The target is a DUF1330 domain-containing protein from Alphaproteobacteria, and the binder is an antibody Fv with a heavy and a light chain, each numbered sequentially from its first residue.

Target sequence: MAAYVIIMREESIQDQEALAEYMRRAMESPFNPKMKILAFYGASETTEGKAPDGVVIMEFPTMEDAKEWYDSPHYREARKFRHKAAPNRDIFVEGFVMPTA

Starting design: VH: EVQLVESGGGLVQPGGSLRLSCAASEFTFGLLLMSWVRQAPGKGLEWVSVIYNNGNTAYADSVKGRFTISRDNSKNTLYLQMNSLRAEDTGVYYCAREFGMIALYWGQGTLVTVSS VL: DIQMTQSPSSLSASVGDRVTITCQASQDISNKLNWYQQKPGKAPKLLIFDASALFTGVPSRFSASGSGTDFTFTISSLQPEDIATYYCHQTLNPPRTFGQGTRLEIK

In silico complex, binder last:
């Protein structure tokens, strides 16, 4: 089952230096061939409820792969700065498989 | 610190081809995009192409159909295959590493001259 | 395509002056705009991202604001090392267009 990681930045950036540090660390992230980025802070429209400041959507082959990335030594340190920069909601969602044949 | 080094520029006749390379000193592409930006002599910056983490690509209209962006993650190398070159393609070609769509690191550039 | 119009195309100012550069998008780009500095003979360098966020190591005399279609970049007290061309760059949609640039010179 595919897994999706949704990162919602709930509010505008409150700590610019923390964001810059996160970006620097993310630029140095180990390559992860299992990660497919589906959306990365692209333009969005909120039709109901509170608008997030930005959204990232990633796909992994399995939930275990998503958690392994999220808790990897490098990303575990980097995400501290993302959380410091603004309120975030990090969500793991199990996908479903549509029959193809 | 990430360093980007472009190569493959040179003098070529109109209609010719060149392949540019951009080597990264350290390999990290979990959240990265790679792009090419060019600058004609004495002119401003012009975005050329981007390759996303998922392999999807986008091109400026001026190069679409003639240029192909690609990468080899095992070699930490970004490529730009340039075919059917024209005089207006003359310029310095920079590669950039992006966080999202923010170009944080730029190479030194490689000069492409398209002239008879 | 999203067109980016910078103003002015060039300007001269004295050391210590406040310098303001504007950038206007042909459509709403939210905060998806970055500012780059390019010194003569050098590659561009990121100064400001997402309309207003100062990148690490950029002096505090640089600032920027704006959202939607109208964006402003400011140097609060011009220094000799700020001689450069400044570009805005929209990142909402491909083609990801640059402004035409603003050449800044010291009197």
């Amino acid at each position: 089952m595919a897994a999706y990681v949704i990162i919602m930045r709930e509010e505008s950036i409150q700590d610019q230096e923390a964001l810059a540090e996160y970006m620097r660390r993310a630029m140095e992230s180990p390559f992860n061939p299992k990660m497919k980025i589906l959306a990365f802070y692209g333009a969005s429209e909120t039709t109901e409820g509170k608008a997030p400041d930005g959204v990232v959507i990633m796909e992994f082959p399995t939930m275990e792969d998503a958690k392994e990335w999220y808790d990897s030594p490098h990303y575990r340190e980097a995400r501290k700065f993302r959380h410091k920069a603004a309120p975030n909601r990090d969500i793991f969602v199990e996908g479903f498989v549509m029959p193809t044949a | 610190e990430v360093q980007l080094v472009e190569s493959g520029g040179g003098l070529v006749q109109p209609g010719g081809s060149l392949r540019l390379s951009c080597a990264a000193s350290e390999f990290t592409f979990g959240l990265l995009l790679m792009s090419w930006v060019r600058q004609a002599p004495g002119k401003g910056l012009e975005w050329v192409s981007v390759i996303y983490n998922n392999g999807n690509t986008a091109y400026a209209d001026s190069v679409k159909g003639r240029f192909t962006i690609s990468r080899d993650n095992s070699k930490n190398t970004l490529y730009l295959q340039m075919n059917s070159l024209r005089a207006e393609d003359t310029g310095v070609y920079y590669c950039a590493r992006e966080f999202g769509m923010i170009a944080l690191y730029w190479g030194q550039g490689t000069l492409v001259t398209v002239s008879s | 395509d999203i067109q980016m119009t910078q103003s002015p195309s060039s300007l001269s100012a004295s050391v210590g002056d406040r310098v303001t550069i504007t950038c206007q998008a042909s459509q709403d780009i939210s905060n998806k705009l970055n500012w780059y500095q390019q010194k003569p003979g050098k590659a561009p360098k990121l100064l400001i991202f997402d309309a207003s966020a100062l990148f690490t190591g950029v002096p505090s005399r640089f600032s920027a604001s704006g959202s939607g279609t109208d964006f402003t970049f400011t140097i609060s007290s011009l220094q000799p090392e700020d001689i450069a061309t400044y570009y805005c760059h929209q990142t909402l949609n491909p083609p990801r267009t640059f402004g035409q640039g603003t050449r800044l010179e010291i009197k």

Every structure here is a computed model, and every change in binding is a model's score of a predicted interface, not a laboratory measurement.

The first variant carries two substitutions, F to W at position 99 of the heavy chain and F to W at position 55 of the light chain. Heavy F99, in CDR-H3, lies against target Y22, M23, A26, M27 and F40, while light F55, in CDR-L2, has no lasting contact with the target. Predicted binding is stronger, and this variant becomes the running best. Heavy W99 keeps all five of the old contacts, and light W55 now reaches target A20, M23 and R24. The larger aromatic surface probably suits this mostly nonpolar site, though the two substitutions cannot be credited separately.

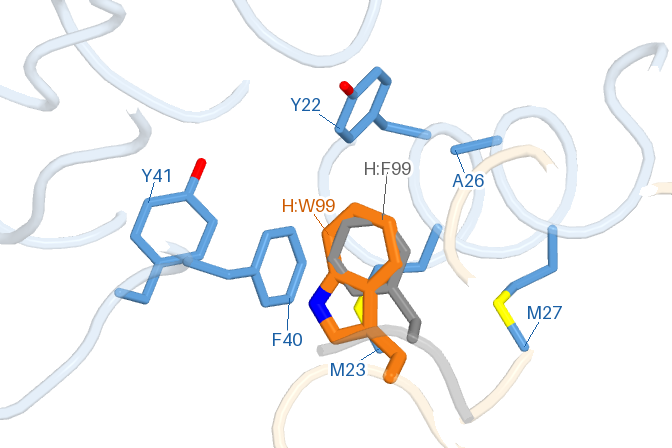
Heavy F99W, with the old side chain in gray, the new one in orange and target residues Y22, M23, A26, M27, F40 and Y41 in blue. Each close-up shows one of several predicted models, with close polar atoms joined by dashes; the text goes by what most predictions agree on, which may be fewer bonds.

The next variant combines F to L at position 29 with F in place of R at position 97, both in the heavy chain. F29, in CDR-H1, rests on target F31. R97, in CDR-H3, lies along target M27, and its side chain hydrogen-bonds to that residue's backbone. The variant is a poorer predicted binder, and the running best stands. Neither L29 nor F97 holds a steady contact with the target, and two light-chain contacts also disappear, F49 with target A20 and A53 with target Q16. Lost contact on both chains is a likely reason, but the pair leaves open which substitution matters more.

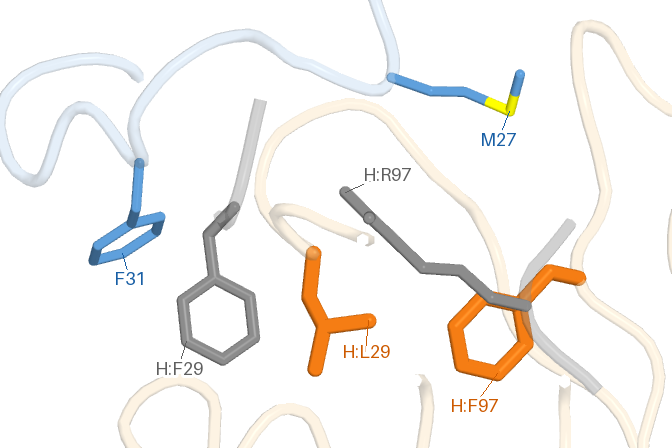
Heavy F29L and R97F, shown with target M27 and F31.

Another pair joins W to L at heavy position 99 with S to K at light position 52. Heavy W99 covers target Y22, M23, A26, M27 and F40; light S52, in CDR-L2, hydrogen-bonds to target Q16. The predicted effect is strongly negative, and the variant is set aside. Heavy L99 still meets M23, A26 and M27 but loses Y22 and F40, and light K52 has only marginal contact with Q16. Heavy L32 and I102 gain contacts with target M27 and M23, respectively, without making up the difference. This variant alone cannot say which substitution does the harm.

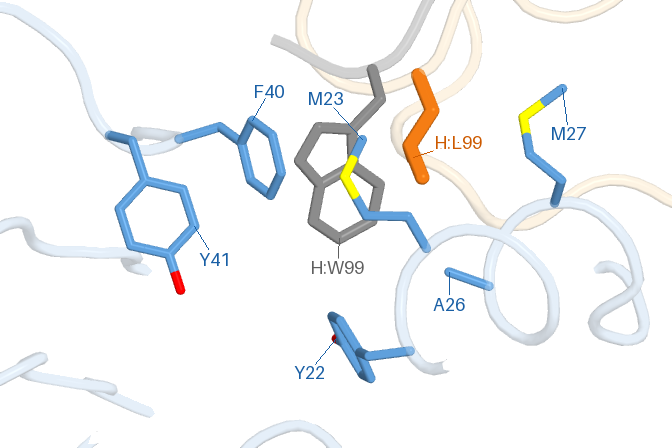
Heavy W99L, shown with target Y22, M23, A26, M27, F40 and Y41.

The following variant is a single substitution, F to M at heavy position 29, where the aromatic ring sits against target F31. Predicted binding is essentially unchanged, so the running best is kept. M29 has no steady contact of its own, but the neighboring heavy L31 and L32 pick up target M35 and M27. These new contacts may offset the lost one.

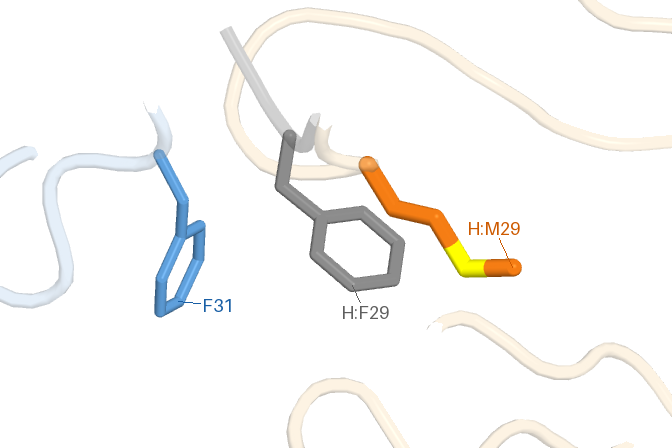
Heavy F29M, shown with target F31.

W to L at heavy position 99 now appears alone, with light S52 left in place. The residue replaced is the same tryptophan, in contact with target Y22, M23, A26, M27 and F40. The variant is a much poorer predicted binder and is not carried forward. L99 keeps every one of those neighbors except Y22, and heavy I102 gains M23. The likely reason is that leucine, smaller and not aromatic, fills less of the site. This result also shows that the leucine is enough by itself to weaken predicted binding greatly.

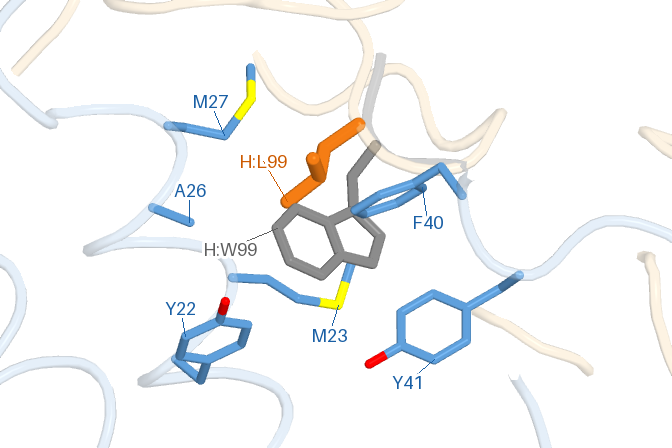
Heavy W99L on its own, shown with target Y22, M23, A26, M27, F40 and Y41.

At heavy position 97, the next substitution is R to N. The arginine touches target M27 and uses its side chain to hydrogen-bond to the M27 backbone. Predicted binding is stronger, and the N97 variant becomes the running best. N97 still touches M27 but no longer makes the hydrogen bond. The contacts therefore do not explain the gain; they show only that this hydrogen bond is not essential in the model.

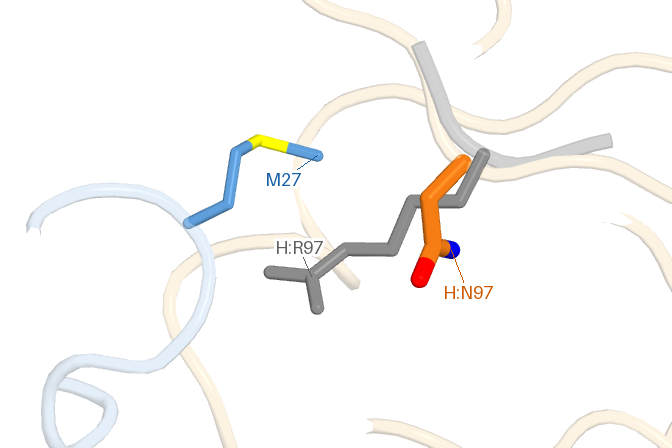
Heavy R97N, shown with target M27.

Two heavy-chain substitutions come next, T to F at position 28 and N to G at position 97. T28, in CDR-H1, has only slight contact with target M27, S29, P30 and F31, while N97 rests on M27. The variant is a poorer predicted binder, and the running best remains. F28 gains contacts with M27 and M35 and a backbone-to-backbone hydrogen bond with M27, whereas G97, which has no side chain, holds nothing steadily. The whole pose shifts: heavy F27 and L31 gain contacts, but heavy L104 loses M27 and light F49 loses A20 and M23. The new contacts near position 28 seem not to repay those losses, and the two substitutions remain entangled.

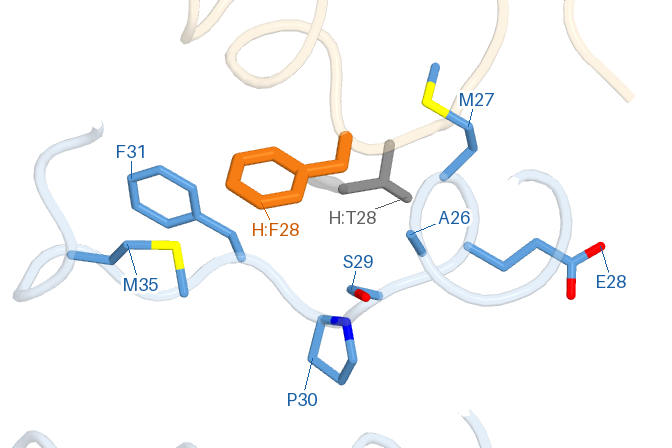
Heavy T28F, shown with target A26, M27, E28, S29, P30, F31 and M35.

On the light chain, F is replaced by V at position 49. This framework phenylalanine sits against target L19, A20 and M23. The predicted effect is strongly negative, and the substitution is dropped. V49 has no steady contact with the target. Light S52 also loses its hydrogen bond to Q16 and light W55 its contact with R24, while light L92 gains A43. Valine is probably too small to replace the phenylalanine's nonpolar contacts.

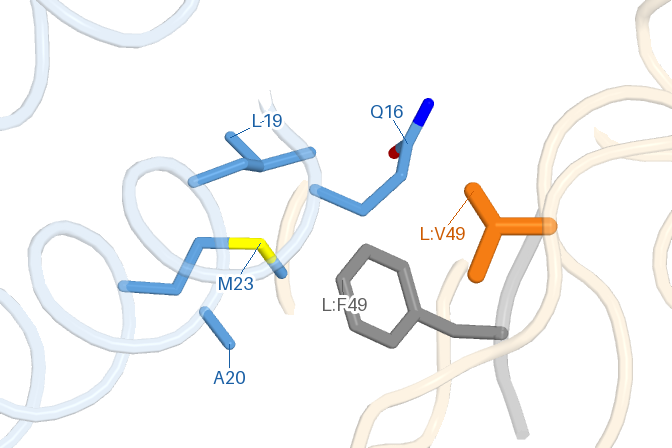
Light F49V, shown with target Q16, L19, A20 and M23.

The same phenylalanine is then changed to L, a larger nonpolar residue than valine but still not aromatic. Predicted binding is weaker, and F49 stays in the running best. L49 keeps only a faint contact with target L19. Heavy L104 loses M27, and light S52 and W55 again lose Q16 and R24, while light T56 gains E17. As with valine, the smaller side chain likely leaves part of this nonpolar surface uncovered.

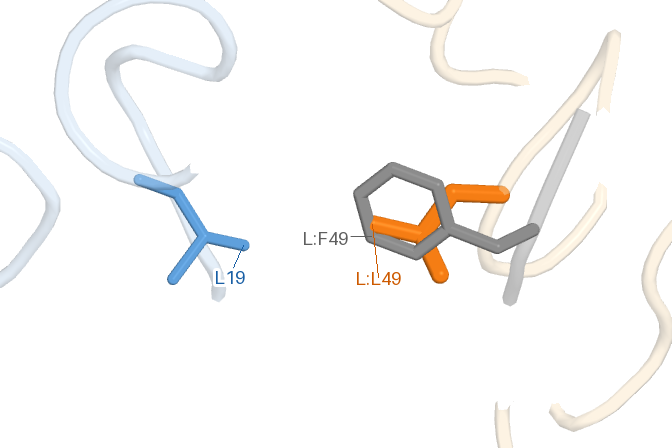
Light F49L, with the old binder laid onto the new pose, shown with target L19.

W to L returns at heavy position 99, this time together with A to I at light position 53. The tryptophan has the same five target neighbors as before, and light A53, in CDR-L2, touches target Q16. The pair is a poorer predicted binder, so neither substitution is carried forward. L99 retains M23, A26 and F40 but loses Y22 and M27, and light I53 still touches Q16. Light K32 gains a side-chain hydrogen bond to the backbone of target Y41, while heavy L104 loses M23 and light S52 loses its bond to Q16. The reduced contact at position 99 is a plausible cause, given the result for leucine alone; the effect of I53 cannot be read here.

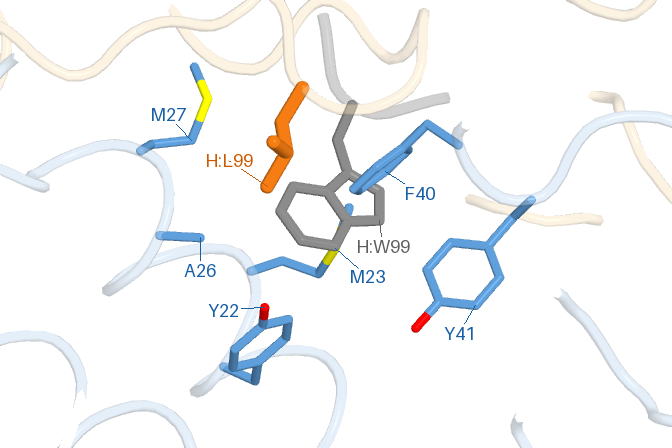
Heavy W99L in the variant that also carries light A53I, shown with target Y22, M23, A26, M27, F40 and Y41.

The next heavy-chain pair is L to V at position 33 and W to V at position 99. L33, in CDR-H1, has no lasting target contact, while W99 has its usual five. The predicted effect is strongly negative, and the running best is unchanged. The model does not settle on a reliable complex, so the new contacts cannot be interpreted. Replacing the large aromatic residue with small valine may be part of the cause, but the substitution at position 33 confounds the comparison.

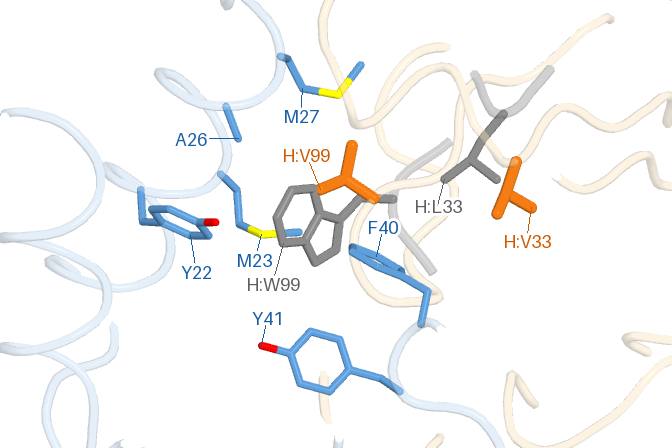
Heavy W99V and L33V, shown with target Y22, M23, A26, M27, F40 and Y41.

T to V at position 28 and G to W at position 100 form another heavy-chain pair. T28 lies only loosely near target M27, S29, P30 and F31, and G100, in CDR-H3, has slight contact with target F40. This is a much poorer predicted binder, and it is not kept. V28 now rests on S29 and W100 on F40, although light S52 loses its hydrogen bond to Q16. Both substituted positions gain contact, so the contacts do not account for so large a loss.

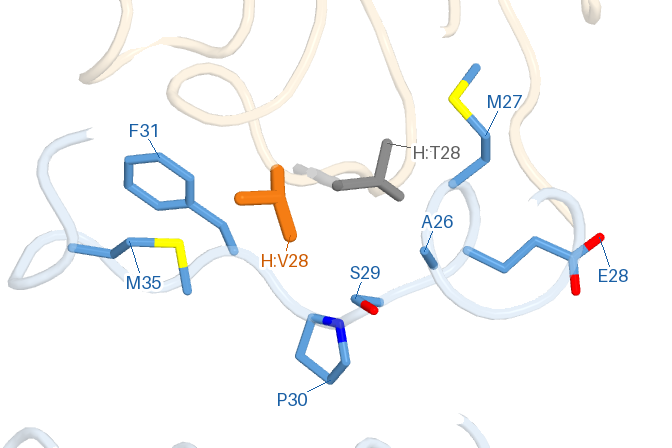
Heavy T28V, shown with target A26, M27, E28, S29, P30, F31 and M35.

At heavy position 53, in CDR-H2, N is exchanged for S. The asparagine touches target I37. Predicted binding is about the same, and N53 is retained. The shorter serine has only marginal contact with I37, which suggests that this contact contributes little in the model.

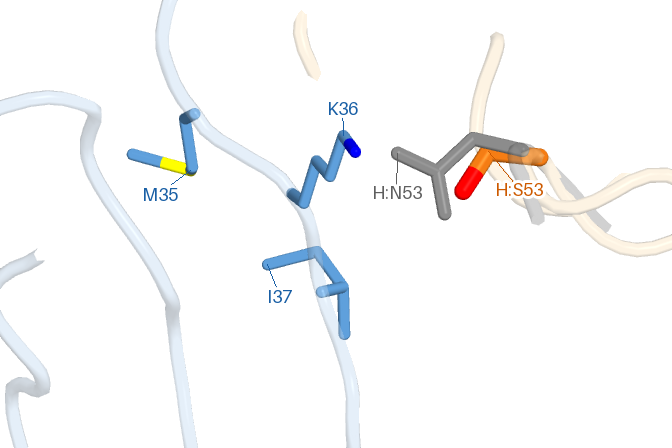
Heavy N53S, shown with target M35, K36 and I37.

Two light-chain substitutions follow, A to I at position 53 and L to R at position 92. A53 touches target Q16; L92, in CDR-L3, has no steady target contact in the running best. Predicted binding is stronger, and the pair is carried forward as the new running best. I53 still touches Q16, R92 makes no steady contact, and the hydrogen bond from light S52 to Q16 is lost. The larger nonpolar side chain at position 53 may help, but the contacts do not establish this, and the two substitutions are not separated.

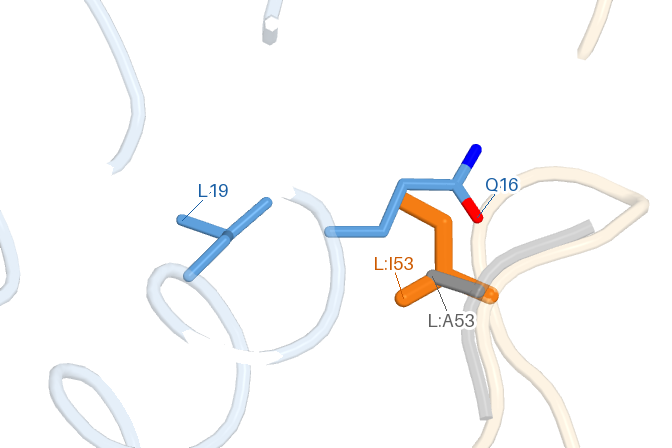
Light A53I, shown with target Q16 and L19.

L to V at heavy position 104 trims a CDR-H3 side chain that lies against target M23 and M27. The outcome is neutral, with predicted binding about the same, and L104 remains. V104 keeps M27 but loses M23, and heavy L33 loses its contact with F40. The model evidently tolerates a slightly smaller nonpolar residue here.

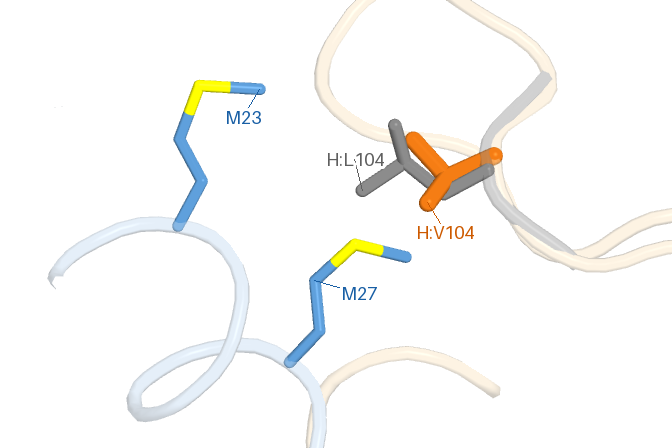
Heavy L104V, shown with target M23 and M27.

A further heavy-chain pair places F at position 33 instead of L, and K at position 99 instead of W. In the running best, L33 touches target F40, and W99 reaches Y41 as well as Y22, M23, A26, M27 and F40. The variant is a much poorer predicted binder, and the running best holds. F33 has no steady contact. K99 touches A26 and M27, and its side chain hydrogen-bonds to the A26 backbone and to S29, but the other contacts of W99 are gone. Heavy F27 and F29 also lose contacts with the target. A charged side chain is probably a poor match for this largely nonpolar site, though the change at position 33 may contribute.

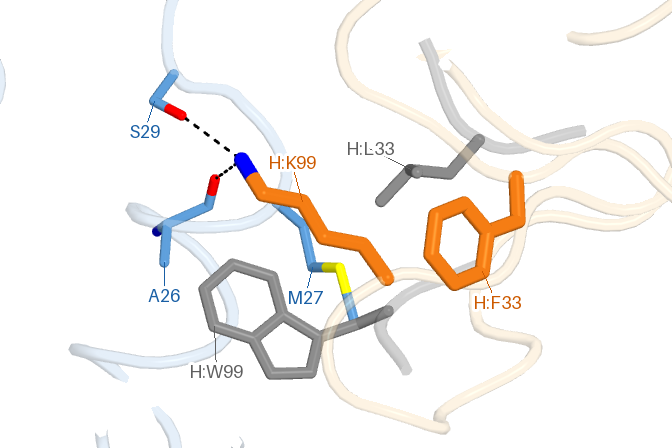
Heavy W99K and L33F, with the old binder laid onto the new pose, shown with target A26, M27 and S29.

The best design overall is therefore the variant that added light I53 and R92 to heavy W99, heavy N97 and light W55. It is a far better predicted binder than the starting design.

Best design: VH: EVQLVESGGGLVQPGGSLRLSCAASEFTFGLLLMSWVRQAPGKGLEWVSVIYNNGNTAYADSVKGRFTISRDNSKNTLYLQMNSLRAEDTGVYYCANEWGMIALYWGQGTLVTVSS VL: DIQMTQSPSSLSASVGDRVTITCQASQDISNKLNWYQQKPGKAPKLLIFDASILWTGVPSRFSASGSGTDFTFTISSLQPEDIATYYCHQTRNPPRTFGQGTRLEIK

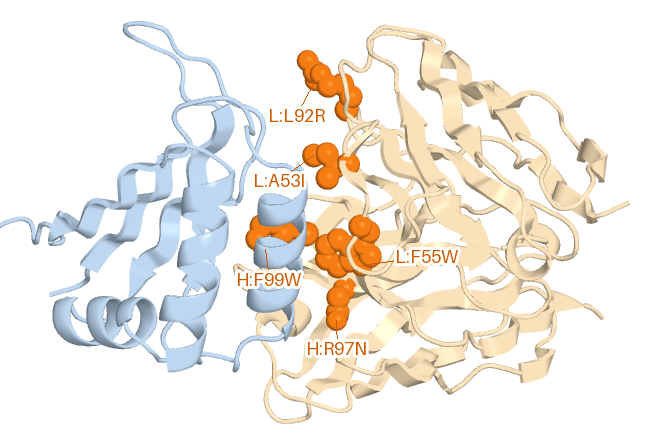
The whole complex, with the target in pale blue, the binder in pale orange and the side chains that differ from the starting design as orange spheres.

The predictions favor a binder that covers the target's nonpolar patch, centered on M23, A26, M27 and F40, with large side chains from both chains. Heavy position 99 carries much of this interface and calls for a broad aromatic residue. Tryptophan is present in the best design, and leucine alone is much worse. Valine and lysine also do badly there, but each was tested alongside a change at position 33.

Light position 49 has the clearest need on the other chain. Phenylalanine covers L19, A20 and M23, and both valine and leucine weaken predicted binding when substituted alone. Nearby, light W55 adds contact with A20, M23 and R24, although its benefit is not separated from that of heavy W99. Isoleucine at light position 53 is compatible with the contact to Q16, but its contribution remains tied to that of R92.

At heavy position 97, a small polar asparagine is favored over arginine. Phenylalanine and glycine appear there only in weaker pairs, so neither is cleanly judged. Heavy positions 29, 53 and 104 are more forgiving: methionine, serine and valine, respectively, leave predicted binding about the same. Heavy T28 and G100 are best left alone on present evidence, since the pairs that alter them do worse, though none isolates either position.

The main things to avoid are shrinking the aromatic residues at heavy 99 and light 49, and, more tentatively, placing a charge at heavy 99. Individual hydrogen bonds are a less reliable guide: predicted binding improves even when the one from heavy R97 to the M27 backbone, or the one from light S52 to Q16, is lost.